# Mutating a minibinder against a SnoaL-like protein from Nocardia

The target is a SnoaL-like protein from Nocardia, possibly one domain of a longer chain. Its binding site spans a helix, neighbouring loops and part of a strand, mixing acidic side chains with hydrophobic ones.

Target sequence: MFPGAACFEIALDTTVGWATAIDGFHPGRSGGVGHLVRGEELGTGFADWLDLCATDPDFRDTLTIIVSDSAPDVLGRIRVLGAHATAHDHRVTVTYDEVILERAHPSADR

Starting binder, 70 residues: PPNIPPGSEEGKKYARAKVLRAKIRDTPREMRKVQREFRAKGQLGSKEYKAAMAMLEAILEKNKRRLAAV

Predicted structure:
């Protein structure tokens, strides 16, 4: 949970898109299902991943969601391990093996 | 090629290779973007810039190895 979250950048190694909403990415679970609402533009890397998932139900990759406030400052990262996506229009359902939260350090003045 | 059935082993390999080729294509683009952003701030010599570029190079090499294994 990231209070003040305004932006969700989606990465598969490098940035492939953006989301306007996320839900269901819970750390400390053995497996789960999350959801995201992708932005209007579908980057080719994101599209290719969705196509691969549709073709190969066993394909897994690491999805990173970079969470920022409106400033924008990075609030943290959600690493979604073993991710597999199913898309219906702008709604993307992600099954996963594990979620790790990495909070940005607010006192990182050093 | 487009005549490969999507559910076949050939189709899965084709789709995997397509994803990996896109990652390999996109990583140098991200490196150029990072360079432009740090150049605009006068920070091409910074530790942060060098770390970001090293990470992107490692990602590129990882995905080249993955593609060779398809």
């Amino acid at each position: 949970m990231f209070p003040g979250a305004a932006c969700f950048e989606i990465a598969l190694d490098t940035t492939v898109g953006w989301a306007t909403a996320i839900d269901g990415f819970h750390p400390g679970r053995s497996g789960g299902v999350g959801h995201l609402v992708r932005g209007e533009e579908l980057g080719t890397g994101f599209a290719d991943w969705l196509d691969l998932c549709a073709t190969d139900p066993d394909f897994r990759d690491t999805l990173t969601i970079i969470v920022s406030d409106s400033a924008p400052d990075v609030l943290g990262r959600i690493r979604v391990l073993g991710a597999h996506a199913t898309a219906h229009d702008h709604r993307v359902t992600v099954t996963y093996d594990e979620v790790i939260l990495e909070r940005a350090h607010p006192s990182a003045d050093r | 090629p487009p005549n490969i059935p999507p559910g076949s082993e050939e189709g899965k390999k084709y789709a995997r290779a397509k994803v990996l080729r896109a990652k390999i294509r996109d990583t140098p683009r991200e490196m150029r973007k990072v360079q432009r952003e740090f150049r605009a701030k006068g920070q091409l010599g910074s530790k942060e810039y060098k770390a970001a570029m090293a990470m992107l190079e490692a990602i590129l090499e990882k995905n080249k190895r993955r593609l060779a294994a398809v």

Nothing here was measured: every structure and outcome is a prediction. A script chose the mutations, and each variant was made from, and compared with, the best design so far.

## Round 1: Lys23 to Trp, Asp26 to His

This variant showed a predicted loss in affinity. In the binder's first helix, Lys23 had formed salt bridges with target Asp13 and Asp61 and a hydrogen bond to the Leu12 backbone, while Asp26 only grazed target Thr14. The variant could not be placed reliably, but losing the lysine's charge is a plausible cause.

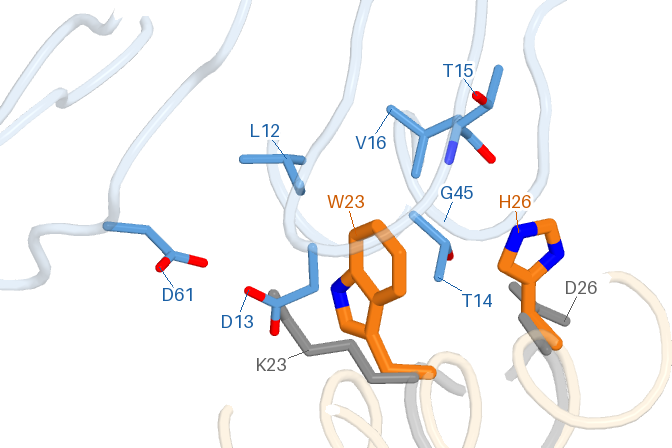
Lys23 to Trp and Asp26 to His, overlaid on the earlier pose near target Leu12, Asp13, Thr14 and Asp61, with old side chains gray, new ones orange and target residues blue. These views use one predicted model apiece and draw its polar contacts as dashes; the description keeps to bonds found in a majority of the models.

## Round 2: Arg25 to Asn, Asn63 to His

Predicted affinity fell below that of the best design so far. Binder Arg25 had only brushed target Thr44, while Asn63, in the second helix, hydrogen-bonded to target Asp13. With no dependable model of the complex, neither mutation could be singled out.

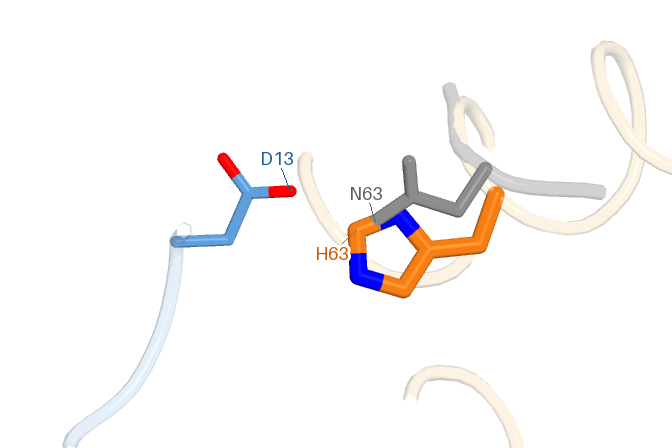
Asn63 to His, overlaid on the earlier pose beside target Asp13.

## Round 3: Lys23 to Asn, Ile59 to Glu

The modelled complex was likely looser with this pair. It removed Lys23's salt bridges and put a carboxylate where binder Ile59 had rested against target Asp13. Both changes could suit an acidic patch poorly, though the binding geometry was unresolved.

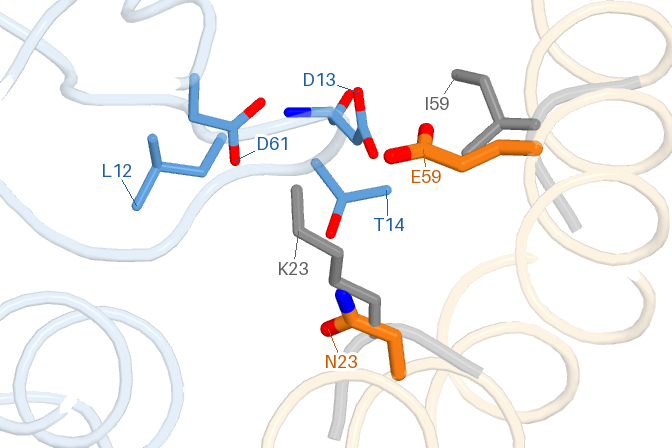
Lys23 to Asn and Ile59 to Glu, overlaid on the earlier pose near target Leu12, Asp13 and Asp61.

## Round 4: Ser8 to Thr

The predicted grip neither tightened nor loosened appreciably. Neither residue at this binder loop position made lasting contact with the target, so the extra methyl group presumably had little to act on. Ser8 stayed.

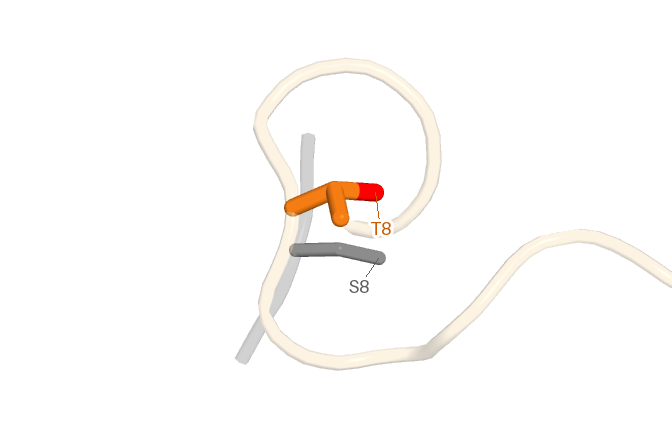
Ser8 to Thr, with no target residue close enough to draw.

## Round 5: Ala22 to Ser, Asp26 to Asn, Asn63 to Asp

These mutations yielded a binder expected to hold the target less firmly. Binder Ala22 and Asp26 had lightly touched target Asp48 and Thr14, respectively, and Asn63 had hydrogen-bonded to target Asp13. No trustworthy pose emerged, and the old contacts did not identify a cause.

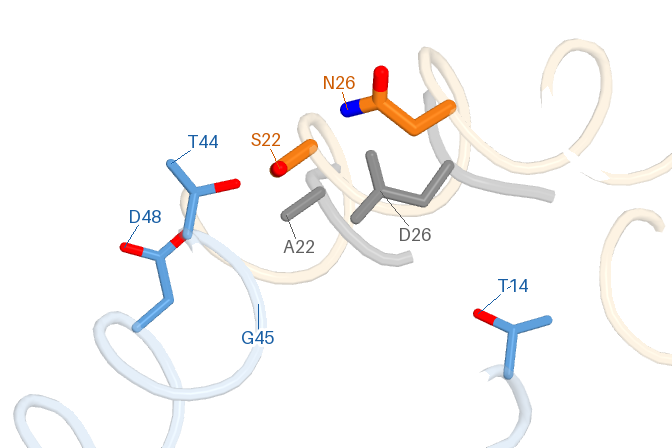
Asp26 to Asn and Ala22 to Ser, overlaid on the earlier pose near target Thr14, Gly45 and Asp48.

## Round 6: Lys12 to Val, Lys18 to Glu, Ile59 to Met

The prediction was a loss in affinity. Binder Lys12 had lain against target Asp56, Lys18 had a salt bridge with target Asp48, and Ile59 met target Asp13. The new arrangement was uncertain, but removing two positive charges and adding a negative one probably worked against this acidic surface.

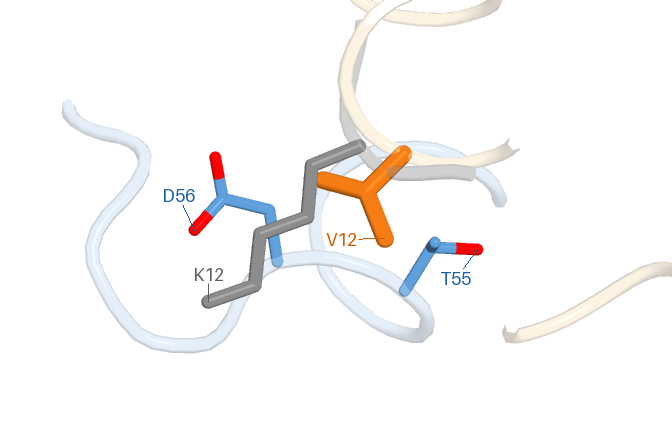
Lys12 to Val beside target Thr55 and Asp56.

## Round 7: Lys23 to Glu

Computed affinity diminished, this time from a single mutation. The variant had no reliable pose, but glutamate would put a negative charge where lysine had bridged target Asp13 and Asp61. Together with rounds 1 and 3, this suggested that the patch needed the positive charge.

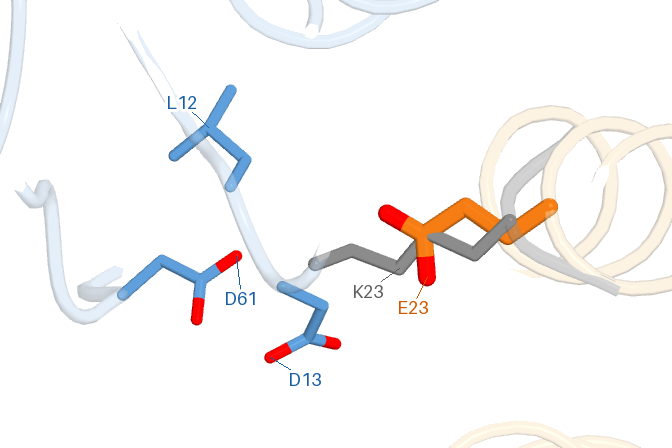
Lys23 to Glu, overlaid on the earlier pose near target Leu12, Asp13 and Asp61.

## Round 8: Pro6 to Ala, Thr27 to Ile

The predicted complex was likely tighter, and both mutations were kept. Binder Ala6 skimmed target Thr55 just as proline had, while Ile27 lightly reached target Asp13 as well as Thr14.

Elsewhere, binder Arg66 gained a hydrogen bond to the target's Arg60 backbone, and Lys23 traded its hydrogen bond to target Leu12 for close packing. The binder may have settled a little differently, but the mutated residues' own contacts explained little.

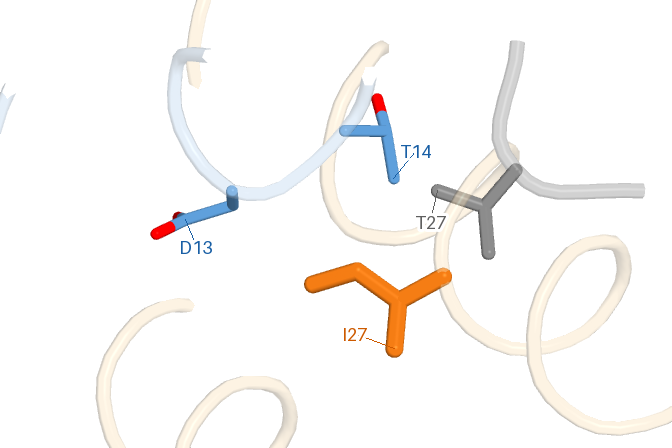
Thr27 to Ile beside target Asp13 and Thr14.

## Round 9: Asn63 to Thr, Arg66 to Gln

The predicted grip loosened sharply. Binder Asn63 had hydrogen-bonded to target Asp13, and Arg66 had lain against target Phe59, bonded to the Arg60 backbone and paired with Asp61. The variant could not be positioned with confidence. Glutamine is shorter than arginine and uncharged, so it probably could not replace that network.

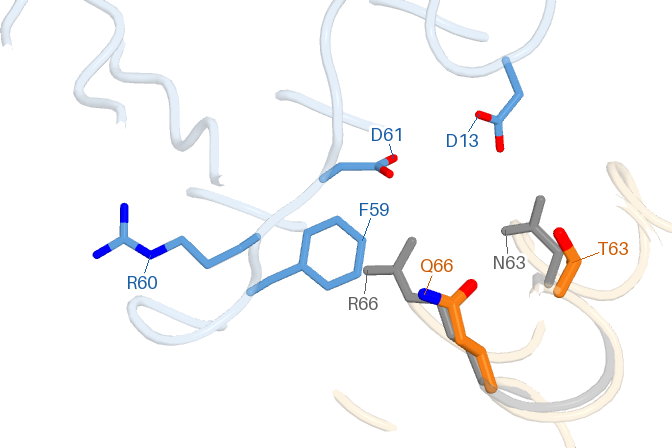
Arg66 to Gln and Asn63 to Thr, overlaid on the earlier pose near target Asp13, Phe59, Arg60 and Asp61.

## Round 10: Ala15 to Arg

This mutation gave a binder predicted to grip more firmly, and it was carried forward. In the first helix, alanine had rested on target Leu52. Arginine kept that contact and reached target Asp51, forming a salt bridge, while binder Arg16 and Lys18 gained packing against target Leu52 and Asp48, respectively. A long hydrocarbon stem with a charged tip seemed well suited to a leucine bordered by acids.

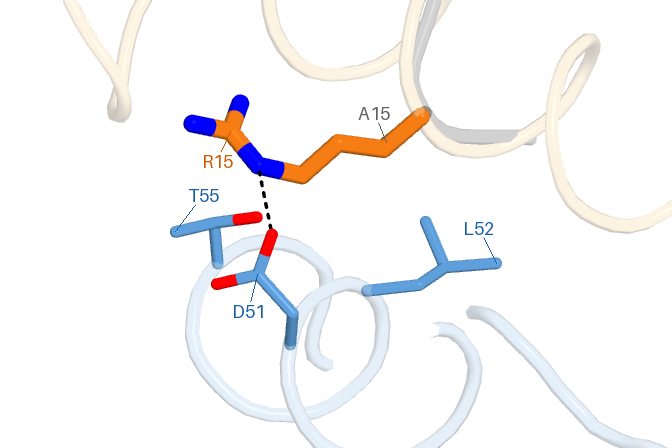
Ala15 to Arg beside target Asp51, Leu52 and Thr55.

## Round 11: Val19 to Tyr, Ile59 to Phe

The pair brought a predicted gain in affinity and was kept. Binder Val19 had touched target Asp48 and Leu52. Tyrosine also reached target Trp49 and Phe59 and hydrogen-bonded to Asp61, its ring suiting the hydrophobic patch and its hydroxyl the acid beyond. The binder's own Phe59 sat against target Asp13, as isoleucine had.

The gain came even though binder Arg15 lost its contacts with target Asp51, and Lys12 its contact with target Thr55. Tyr19 looked like the larger contributor, but it was not tested alone.

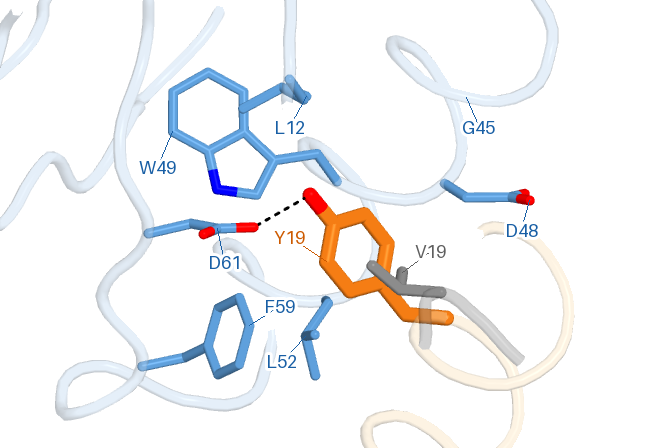
Val19 to Tyr among target Asp48, Trp49, Leu52, Phe59 and Asp61.

## Round 12: Asp26 to Asn, Pro28 to Gln, Ala58 to Ser

Predicted affinity improved, and all three mutations were carried forward. Binder Asn26 grazed target Thr14 and Gly45, where aspartate no longer had steady contact. Positions 28 and 58 stayed clear of the target, and binder Arg66 lost its packing against target Phe59.

These contacts did not explain the gain. Shedding a negative charge or removing a proline from the first helix may have helped, although Asn26 had also been in the unsuccessful round 5 combination.

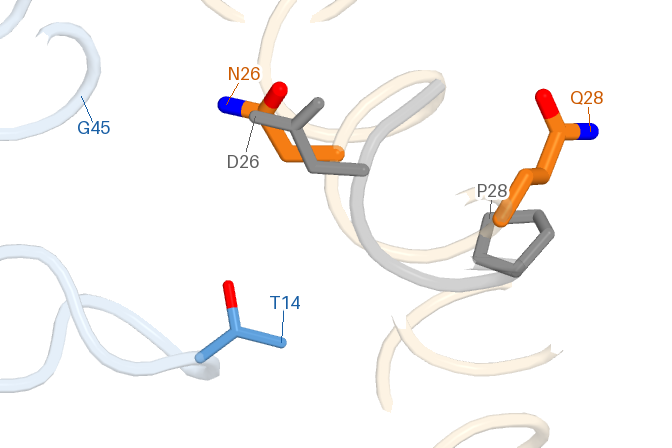
Asp26 to Asn and Pro28 to Gln, with target Thr14 and Gly45.

## Round 13: Asn63 to Asp

The modelled complex was likely about as tight as before, and Asn63 stayed. The mutation replaced a hydrogen bond to target Asp13 with a like charge nearby, while binder Ile27 settled more closely against Asp13. That packing may have compensated, or the hydrogen bond may have been worth little.

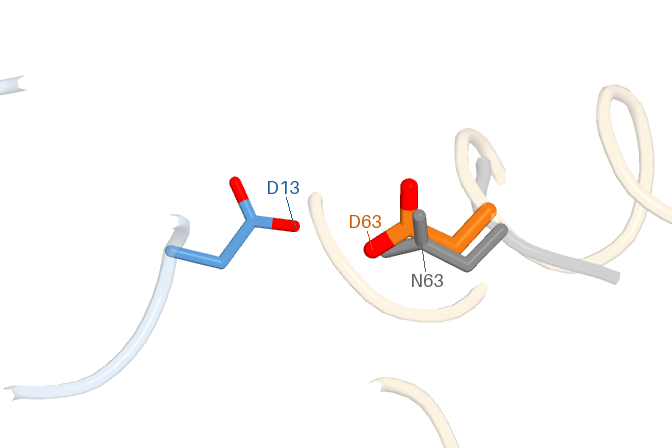
Asn63 to Asp beside target Asp13.

## Round 14: Arg16 to Ala, Tyr19 to Asp, Lys23 to Glu

The computed grip became far weaker. Binder Arg16 had paired with target Asp56 and leaned on target Phe59, Tyr19 had covered the hydrophobic patch, and Lys23 had bridged target Asp13 and Asp61. No credible pose remained, probably because these anchors were removed together and two were replaced with acids.

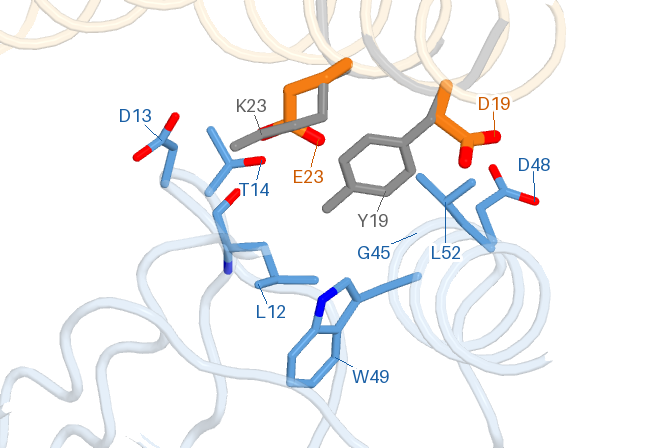
Tyr19 to Asp and Lys23 to Glu, overlaid on the earlier pose near target Asp13, Asp48, Trp49 and Leu52.

## Round 15: Tyr19 to Val, Phe59 to Lys

This pair produced a binder expected to hold on far less firmly. Returning to valine presumably gave up tyrosine's reach to target Trp49, Phe59 and Asp61, while lysine replaced the binder ring lying against target Asp13. The pose was uncertain, and because earlier designs had tolerated Val19, the lysine may have shared the blame.

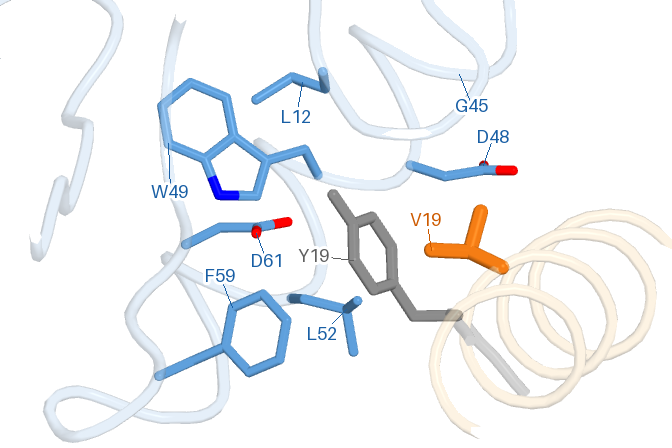
Tyr19 to Val among target Asp48, Trp49, Leu52, Phe59 and Asp61.

## Round 16: Phe59 to Arg, Lys62 to Tyr

The variant came out with a predicted loss in affinity. Binder Arg59 kept the packing against target Asp13 and added a salt bridge, but Tyr62 lost lysine's bridge to that same residue and found no steady partner. Binder Ile27 and Arg66 also gained packing against target Asp13 and Phe59, respectively. Apparently these gains did not make up for losing the lysine, the phenylalanine or both.

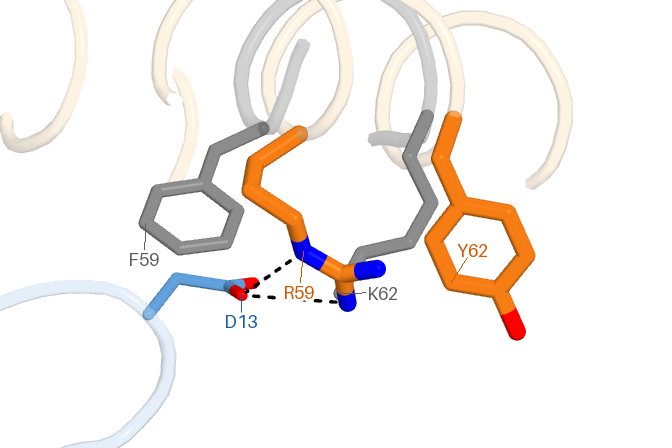
Phe59 to Arg and Lys62 to Tyr beside target Asp13.

## Round 17: Tyr19 to Asn, Ile27 to Tyr, Asn63 to Arg

Predicted affinity dropped steeply, and the complex could not be modelled reliably. Asparagine was probably too small and polar to replace binder Tyr19 against target Trp49, Leu52 and Phe59. The bulkier residues at binder positions 27 and 63 might also have crowded target Asp13, which both old side chains had touched.

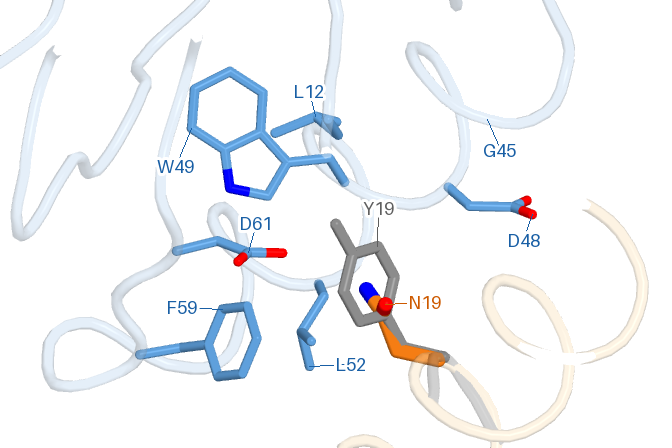
Tyr19 to Asn, overlaid on the earlier pose near target Trp49, Leu52, Phe59 and Asp61.

## Round 18: Asn63 to Val, Arg66 to Gln

The predicted complex was likely looser. Binder Val63 only brushed target Asp13, without asparagine's hydrogen bond, and Gln66 lost arginine's links to target Arg60 and Asp61. Since round 13 had given up the same Asp13 hydrogen bond at little apparent cost, Arg66 was the likelier source of the loss.

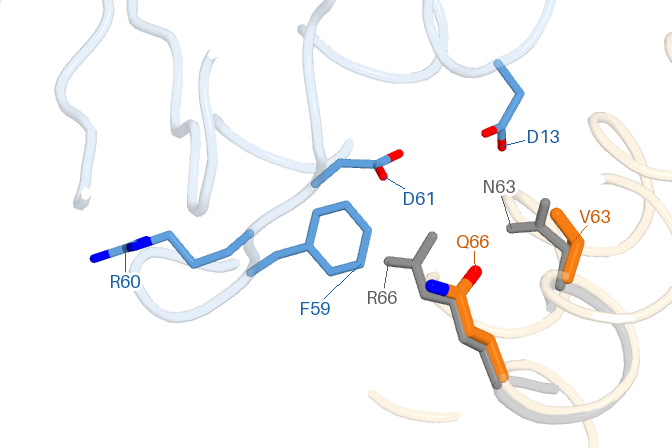
Arg66 to Gln and Asn63 to Val near target Asp13, Phe59, Arg60 and Asp61.

## The final design and what the target wants

The best design came from round 12. It had a confidently modelled interface and was predicted to bind far better than the start. It carried Pro6 to Ala, Ala15 to Arg, Tyr in place of Val19, Asp26 to Asn, Thr27 to Ile, Pro28 to Gln, Ala58 to Ser and Ile59 to Phe.

Final binder sequence: PPNIPAGSEEGKKYRRAKYLRAKIRNIQREMRKVQREFRAKGQLGSKEYKAAMAMLESFLEKNKRRLAAV

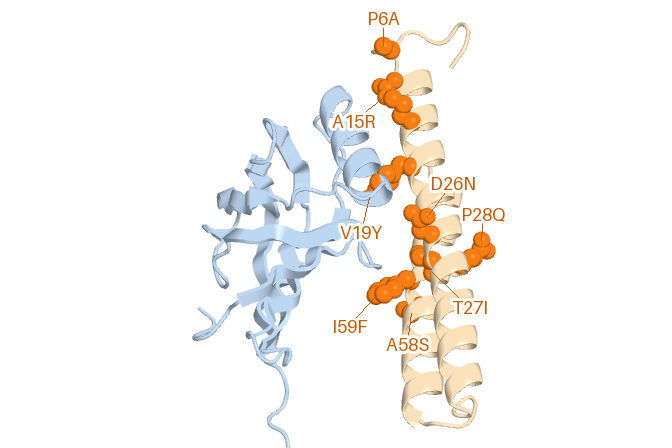
The final complex, with the target pale blue, the binder pale orange and side chains that differ from the start as orange spheres.

The predictions favored long, positively charged side chains facing the target's aspartates. Binder Lys23, between target Asp13 and Asp61, had the most direct support. Binder Arg16 paired with target Asp56, Lys62 with Asp13 and Arg66 with Asp61, although these were only mutated in combinations. Arginine also helped at binder position 15, where it ended up hydrogen-bonded to target Thr55.

At binder position 19, the models favored tyrosine, with a ring to cover target Trp49, Leu52 and Phe59 and a hydroxyl to reach Asp61. Hydrophobic residues at binder positions 27 and 59, beside target Asp13, accompanied gains, while position 63 tolerated either asparagine or aspartate.

The predictions argued against an acid at binder position 23, small side chains at 19 and giving up Arg66. They also suggested preserving the existing salt bridges, since moving one from binder position 62 to 59 did not preserve the computed affinity.